Editing a nanobody against Fusobacterium serine hydroxymethyltransferase

The target was serine hydroxymethyltransferase from Fusobacterium, possibly a single domain of it: MKWKNKDNGGDIMIKDLKAQAEKAINEVNFRYSRGMKFFLEDLMAVQVCLNETNYSSFKGYLSNKLQNEKIAVPTWINGKKGFMKKY

The starting nanobody, numbered sequentially along the chain, was: QVQLQESGGGLVQPGGSLRLSCAASGSTFPLLAMGWYRQVPGKERELVATISRIGFTDFADSARGRFTISRGNAKNTVYLQMNNLKPEDTAVYYCWSRESPDTPKLTWGQGTQVTVSS

Predicted structure:
Amino acid sequence: MKWKNKDNGGDIMIKDLKAQAEKAINEVNFRYSRGMKFFLEDLMAVQVCLNETNYSSFKGYLSNKLQNEKIAVPTWINGKKGFMKKY
Amino acid sequence: QVQLQESGGGLVQPGGSLRLSCAASGSTFPLLAMGWYRQVPGKERELVATISRIGFTDFADSARGRFTISRGNAKNTVYLQMNNLKPEDTAVYYCWSRESPDTPKLTWGQGTQVTVSS
Repeated sequence: MKWKNKDNGGDIMIKDLKAQAEKAINEVNFRYSRGMKFFLEDLMAVQVCLNETNYSSFKGYLSNKLQNEKIAVPTWINGKKGFMKKY
Repeated sequence: QVQLQESGGGLVQPGGSLRLSCAASGSTFPLLAMGWYRQVPGKERELVATISRIGFTDFADSARGRFTISRGNAKNTVYLQMNNLKPEDTAVYYCWSRESPDTPKLTWGQGTQVTVSS
């Protein structure tokens, strides 16, 4: 993945939403241990999304995908909403 | 409100090394991912390195193998170790972070100049 960001390319997430979501899913599946807690914002694909307008929509998409694919469940981390990788 | 302060920039010869530091203040919550961007005047800003809250790292192709990134224990501090520096690494390096999962806003530092020249 190239790490270049353009001002007119702040839409990288919109243009490549599915690909970025797959990267985030793979990160959770292959780099996180069962029971590990994390925020969606910890994921590299989320961090490279510089378009603030699309940021929340992408997180919502990831949240649903993680739950629907039974990869992670919502949990609280120090009073903030996060996720826990399923056992 | 979180504030980021970079340090460690300077002039170095090609092949040399430099260690950048970024300290965050004003946060009562461990910051999420932190990282570094760089910008050459007249060019687009480039992501250089990212480290997750739990220590996973990623790098731009131009930095992979030459740079390492780490976080200080119990601190919202991030370090970028740059080895085998090349003239094309000359840029202003900016630390960035996300303050909280409740906001999409990125926090940026003021930048530190890195110049690689004979």

All structures here were computer models, and every effect on binding was predicted from them rather than measured.

The first candidate put P101Q into CDR3 of the starting design, which served as the reference. The proline rested against target F39 and K80, and its backbone hydrogen-bonded to target K59. The edit made predicted binding weaker. The variant could not be placed confidently on the target, so I could only infer that the rigid ring helped hold the loop in this particular arrangement.

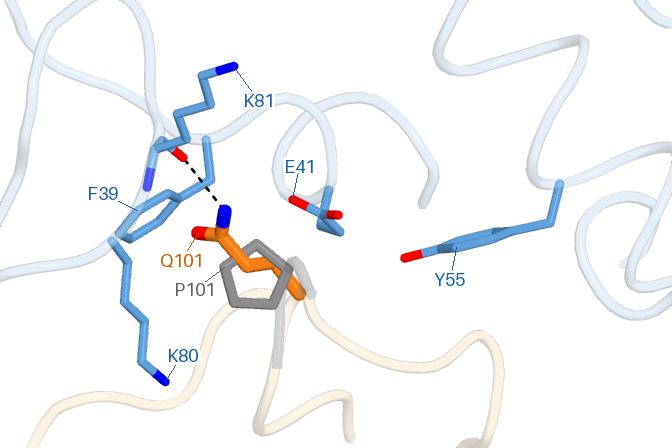
P101Q near target F39, E41, Y55 and K80, with the old side chain in gray, the new one in orange and target residues in blue. In every panel, a dashed line is a polar contact in that particular model; some don't hold up in repeat predictions, and the text doesn't count them.

Next door, D102E lengthened an aspartate that formed a salt bridge with target K80. This likely made the nanobody a looser binder than the reference. No reliable pose emerged. Since the charge was unchanged, the reach or added flexibility of glutamate may have been the problem.

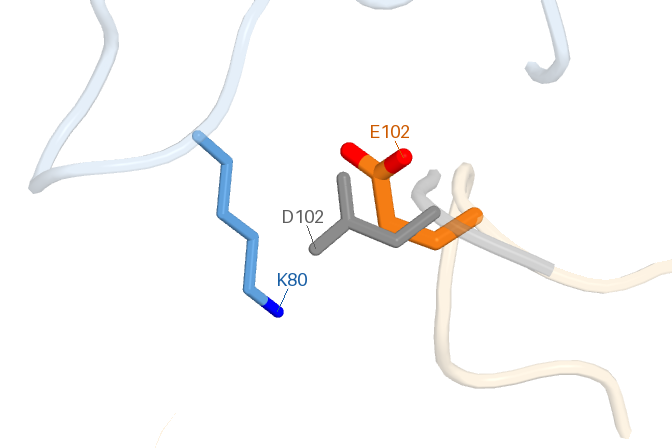
D102E beside target K80.

P104T replaced the CDR3 proline that lay against target E52 and Y55. With this edit applied, binding was predicted to go down. The modelled complex was too uncertain to read contacts from, but threonine may have cost both the ring's fit against the tyrosine and its restraint on the backbone.

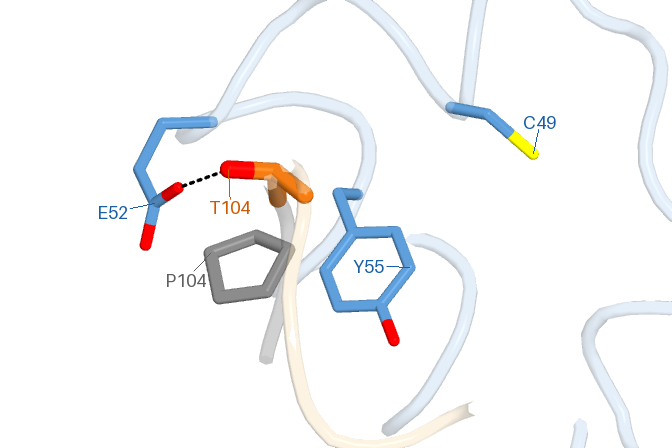
P104T with target C49, E52 and Y55.

P104E exchanged the same proline, with its contacts to target E52 and Y55, for an acid. The variant was predicted to be less able to bind, and again it had no dependable placement. Repulsion from target E52 was possible, although loss of the proline was the simpler explanation for both substitutions.

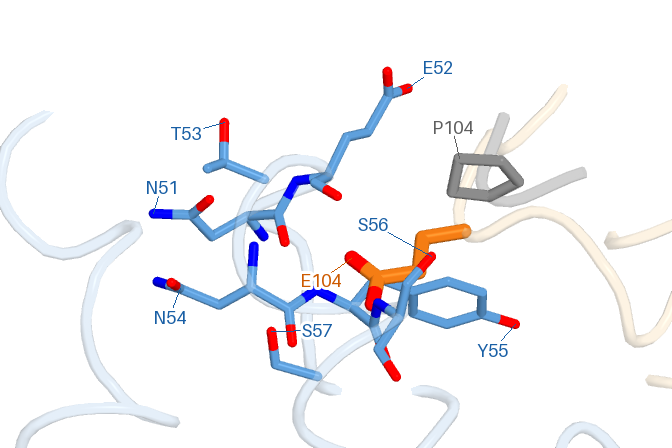
P104E laid onto the reference pose, with target N51 through S57.

R98N shortened a CDR3 arginine that packed against target E41 and Y55 and hydrogen-bonded to that tyrosine and the backbone of target V46. With this edit, binding was likely to be poorer. The binding mode was left unresolved. Asparagine can make hydrogen bonds, but probably could not span the distance to these partners.

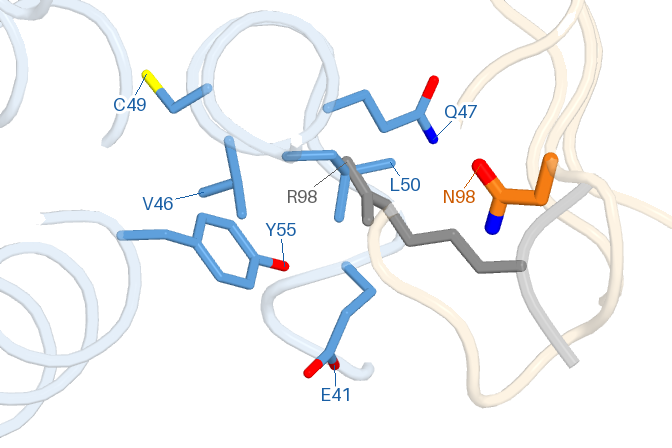
R98N among target E41, V46, Q47 and Y55.

In CDR1, L32Q put an amide in place of a leucine touching target F39 and E41. It made essentially no difference to computed binding, and the starting design remained the reference. The glutamine kept no consistent contact with the target, which suggested that the leucine's packing had contributed little.

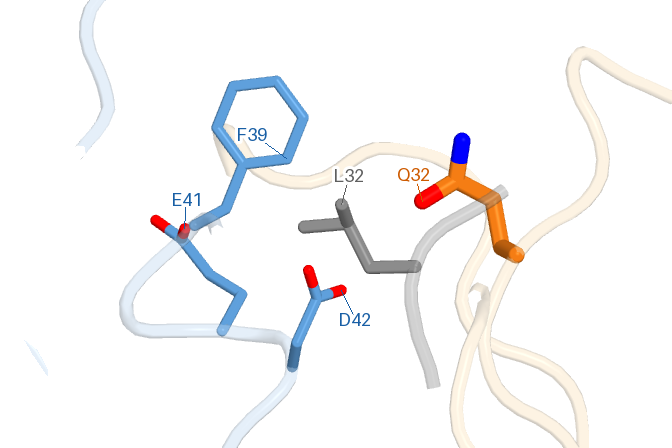
L32Q with target F39, E41 and D42.

T50L changed a CDR2 threonine that sat against target W3 and M44. The prediction was for a far tighter binder, and this candidate became the reference. The leucine packed against target M44 and Q47, and the nanobody shifted its position. Binder L32 now met target Q47, binder I54 met target D42, and binder F56 met target M44. In exchange, binder L32 and R53 left target F39, and R53 lost its packing against target D42. A larger, nonpolar side chain plausibly suited the methionine better than a hydroxyl-bearing one, though I could not separate that local fit from the wider rearrangement.

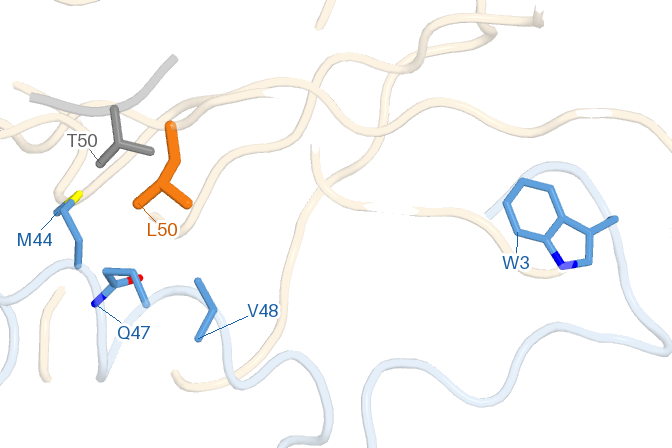
T50L with target W3, M44, Q47 and V48.

On the T50L background, D58G removed a CDR2 side chain that leaned on target M44. Binding was expected to drop sharply with this edit. No trustworthy pose was found. Glycine may have both uncovered the methionine and loosened the binder's strand, since it allows much more backbone freedom than aspartate.

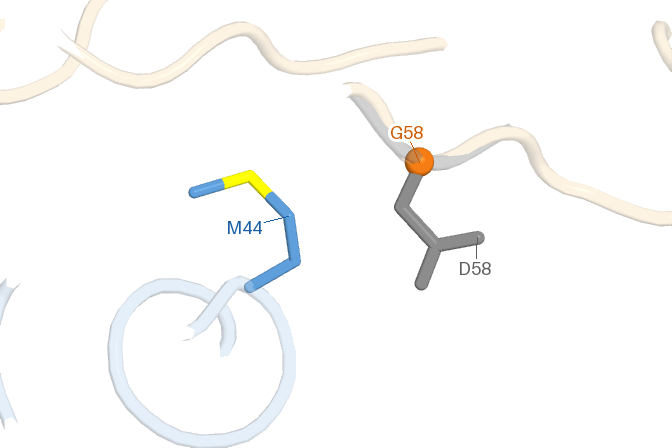
D58G laid onto the reference pose, beside target M44.

I54V trimmed a methyl group from a CDR2 isoleucine in contact with target D42. The variant was predicted to be about as able to bind as the reference and was not kept. Valine reached the same aspartate, so the extra carbon seemed dispensable.

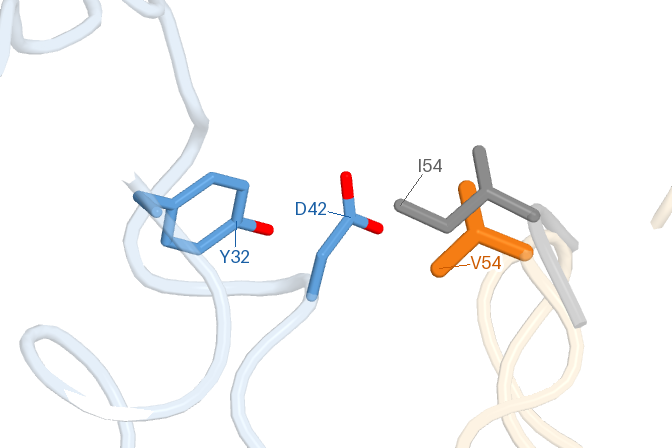
I54V with target Y32 and D42.

The next candidate added P101Q to T50L. In this reference the proline packed against target E41 and still made its backbone hydrogen bond to target K59. With the edit made, binding was likely to be better, and T50L/P101Q became the reference. The glutamine lay against target F39 and E41, while the bond to K59 disappeared and binder L32 lost touch with target Q47. The same edit had been unfavorable in the starting design, so its effect depended on T50L. My reading was that the shifted pose let a longer, polar side chain make use of this patch.

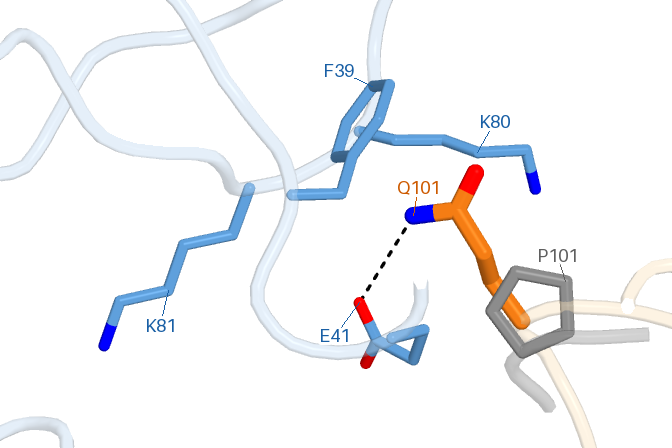
P101Q on the T50L background, with target F39, E41, K80 and K81.

I54V was then applied to T50L/P101Q, where the isoleucine still touched target D42. It left predicted binding about the same, and the reference stood. Valine again preserved the contact, supporting the idea that either branched side chain would serve here.

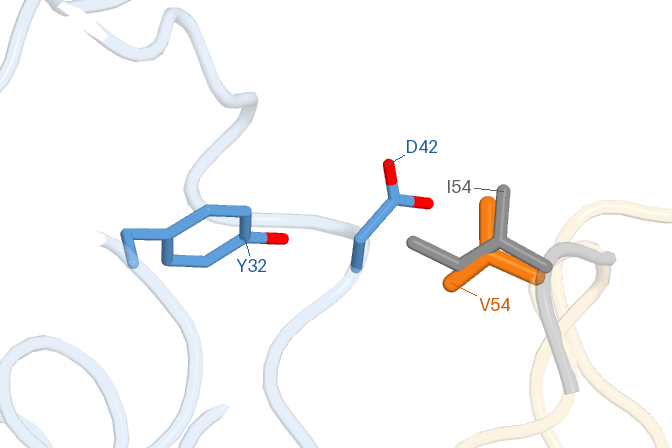
I54V on the T50L/P101Q background, with target Y32 and D42.

F56V took away a CDR2 aromatic ring that lay across target R31, Y32 and M44. This likely gave a looser binder than the reference. Valine still touched R31 and M44 but no longer reached Y32, while binder L32 regained target Q47. The broad ring probably supplied packing against the tyrosine that a small aliphatic group could not.

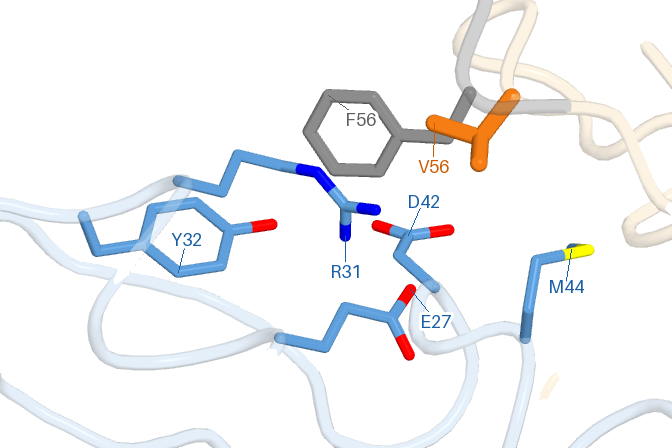
F56V with target R31, Y32 and M44.

S52R put a long, charged side chain in place of a CDR2 serine that only grazed target D42 and M44. With this edit, computed binding fell steeply. The arginine formed a salt bridge with target E27 but also came close to the positive charge of target R31, and the pose moved. Binder R53, I54 and F56 picked up target F39, Y32 and M36, respectively, while binder A33, Y37 and L50 lost target Q47, L50 and M44. Accommodating the arginine apparently pulled apart packing that was worth more than the new salt bridge.

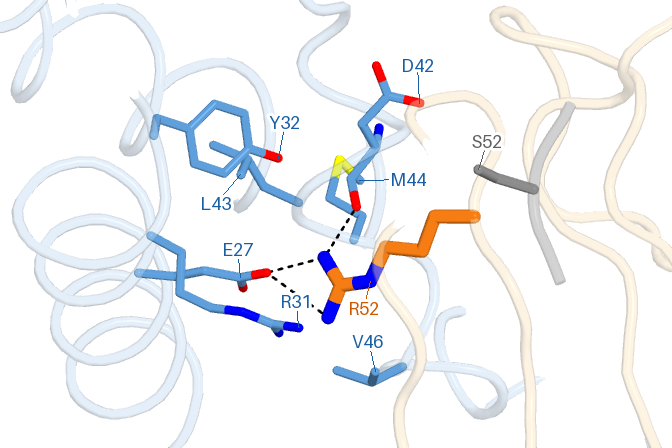
S52R among target E27, R31, D42 and M44.

R98F placed an aromatic ring at the CDR3 arginine, which by now packed against target Q47 and Y55 and hydrogen-bonded to Q47 and the backbone of target C49. The variant was predicted to be far less able to bind. Its position on the target was uncertain. Phenylalanine offered bulk but no side-chain hydrogen-bond donors, which this site probably needed.

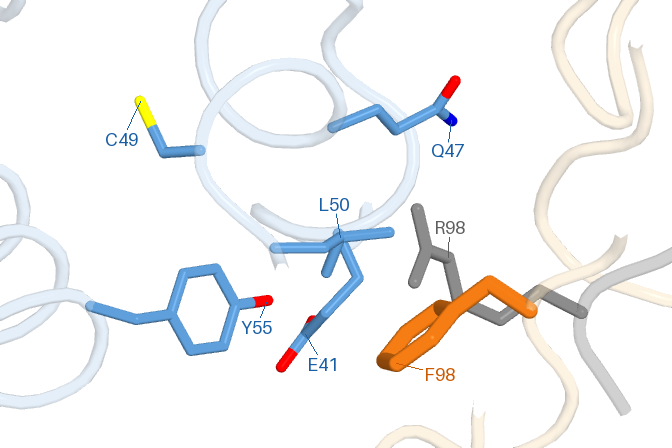
R98F with target Q47, C49 and Y55.

R98L swapped the same arginine, engaged with target Q47, C49 and Y55, for an aliphatic side chain. Binding was likely to be much poorer with this edit, and no convincing complex emerged. Taken with asparagine and phenylalanine, leucine suggested that neither polarity nor nonpolar bulk alone could replace arginine's combination of reach, charge and hydrogen bonding.

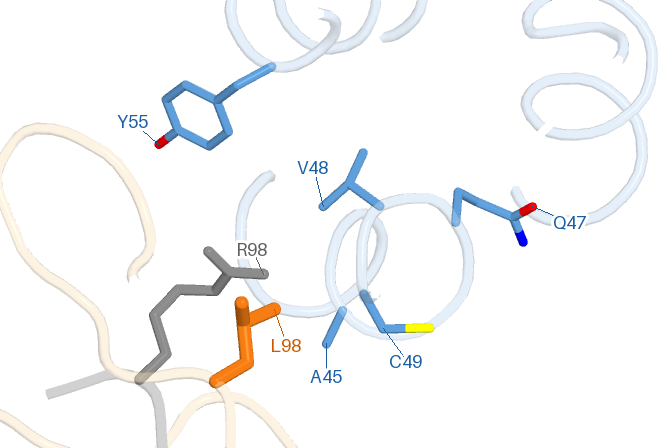
R98L with target Q47, V48, C49 and Y55.

F56K replaced the CDR2 ring lying on target R31, Y32 and M44 with lysine. It made modelled binding far weaker. Like valine, lysine kept R31 and M44 and lost Y32, but it also set a positive charge beside R31. Elsewhere, binder L47 gained target V48 and binder P104 lost target E52. Repulsion on top of the missing ring could explain why the penalty was larger than for valine.

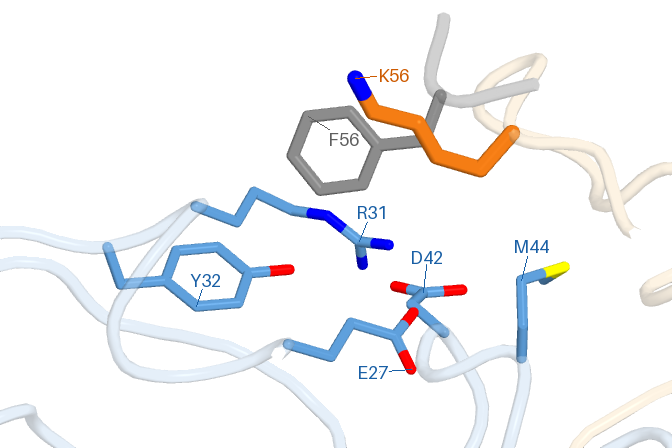
F56K with target E27, R31, Y32 and M44.

L106I changed the branching of a CDR3 leucine that touched target L50. It likely made the nanobody a tighter binder, and it was carried into the reference. Isoleucine kept the same partner, and the backbone of binder T57 gained a hydrogen bond to target R31. Meanwhile binder F56 came off target M44, and binder P104 and K105 came off target E52. The local contact did not explain the gain, though a subtle reseating of the interface might have.

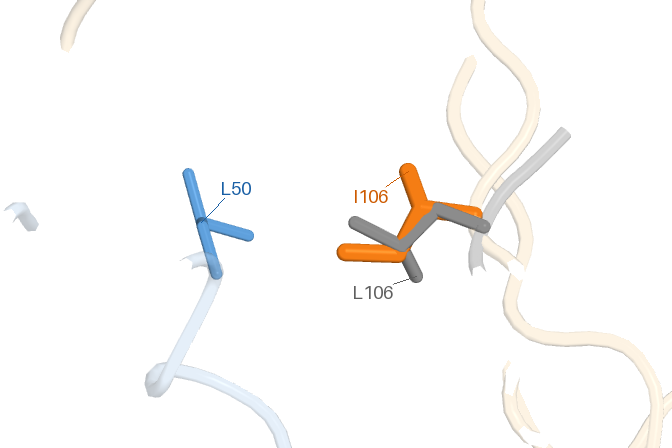
L106I beside target L50.

K105T altered the neighboring CDR3 lysine, which had no persistent target contact in this reference. With the edit applied, binding was expected to stay flat, and it was not adopted. Threonine made no lasting contact either, consistent with a side chain that had little part in the interface.

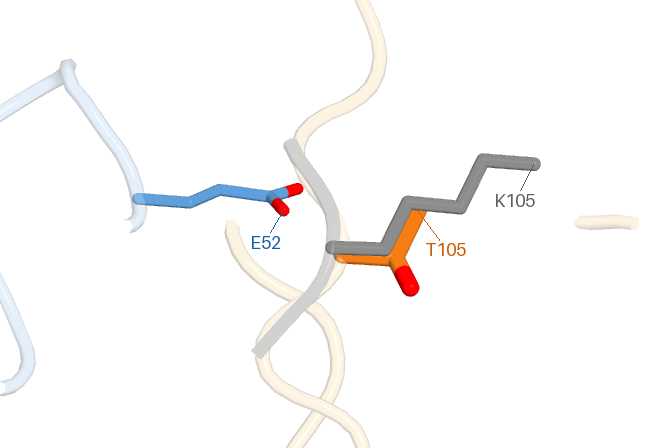
K105T near target E52.

The best design overall was T50L/P101Q/L106I, with a confidently modelled interface and far better predicted binding than the start: QVQLQESGGGLVQPGGSLRLSCAASGSTFPLLAMGWYRQVPGKERELVALISRIGFTDFADSARGRFTISRGNAKNTVYLQMNNLKPEDTAVYYCWSRESQDTPKITWGQGTQVTVSS

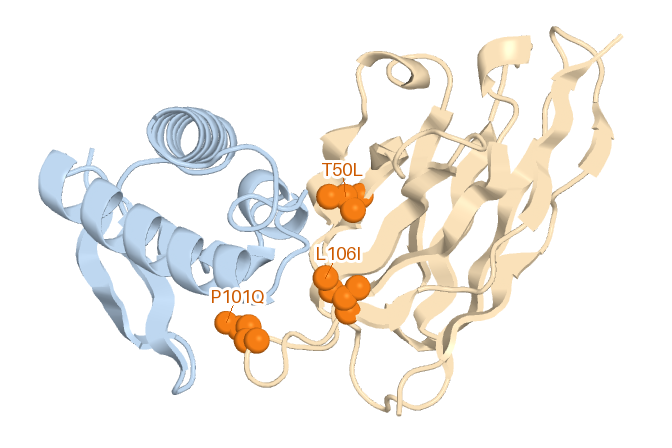
The final complex, with the target in pale blue, the binder in pale orange and the side chains changed by T50L/P101Q/L106I as orange spheres.

The predictions favored a binder that covered the target's helical M44, Q47 and V48 with a nonpolar side chain, and leucine at binder position 50 gave the largest gain. Binder A33 and D58 flanked that patch, against target Q47 and M44, respectively. Nearby, target L50 was surrounded by binder Y37, W96, W108 and position 106, where isoleucine was preferred to leucine. Position 56 did best with an aromatic ring against target R31 and Y32.

Among the polar contacts, the predictions favored arginine at binder position 98, hydrogen-bonded to target Q47 and the C49 backbone and packed against target Y55. Aspartate at 102, paired with target K80, and proline at 104, against target Y55, were both preferred, although alternatives were tried only in the starting design. Glutamine at 101 hydrogen-bonded to target E41 in the final model, but it helped only once T50L was present. Binder R53 formed a salt bridge with target D42, whose worth was never tested.

The changes to avoid, on these predictions, were replacing binder R98, shrinking F56, putting glycine at 58, and bringing a long, positive side chain toward target R31 from position 52 or 56. Binder positions 32, 54 and 105 tolerated the edits tried and looked like the safest places to vary.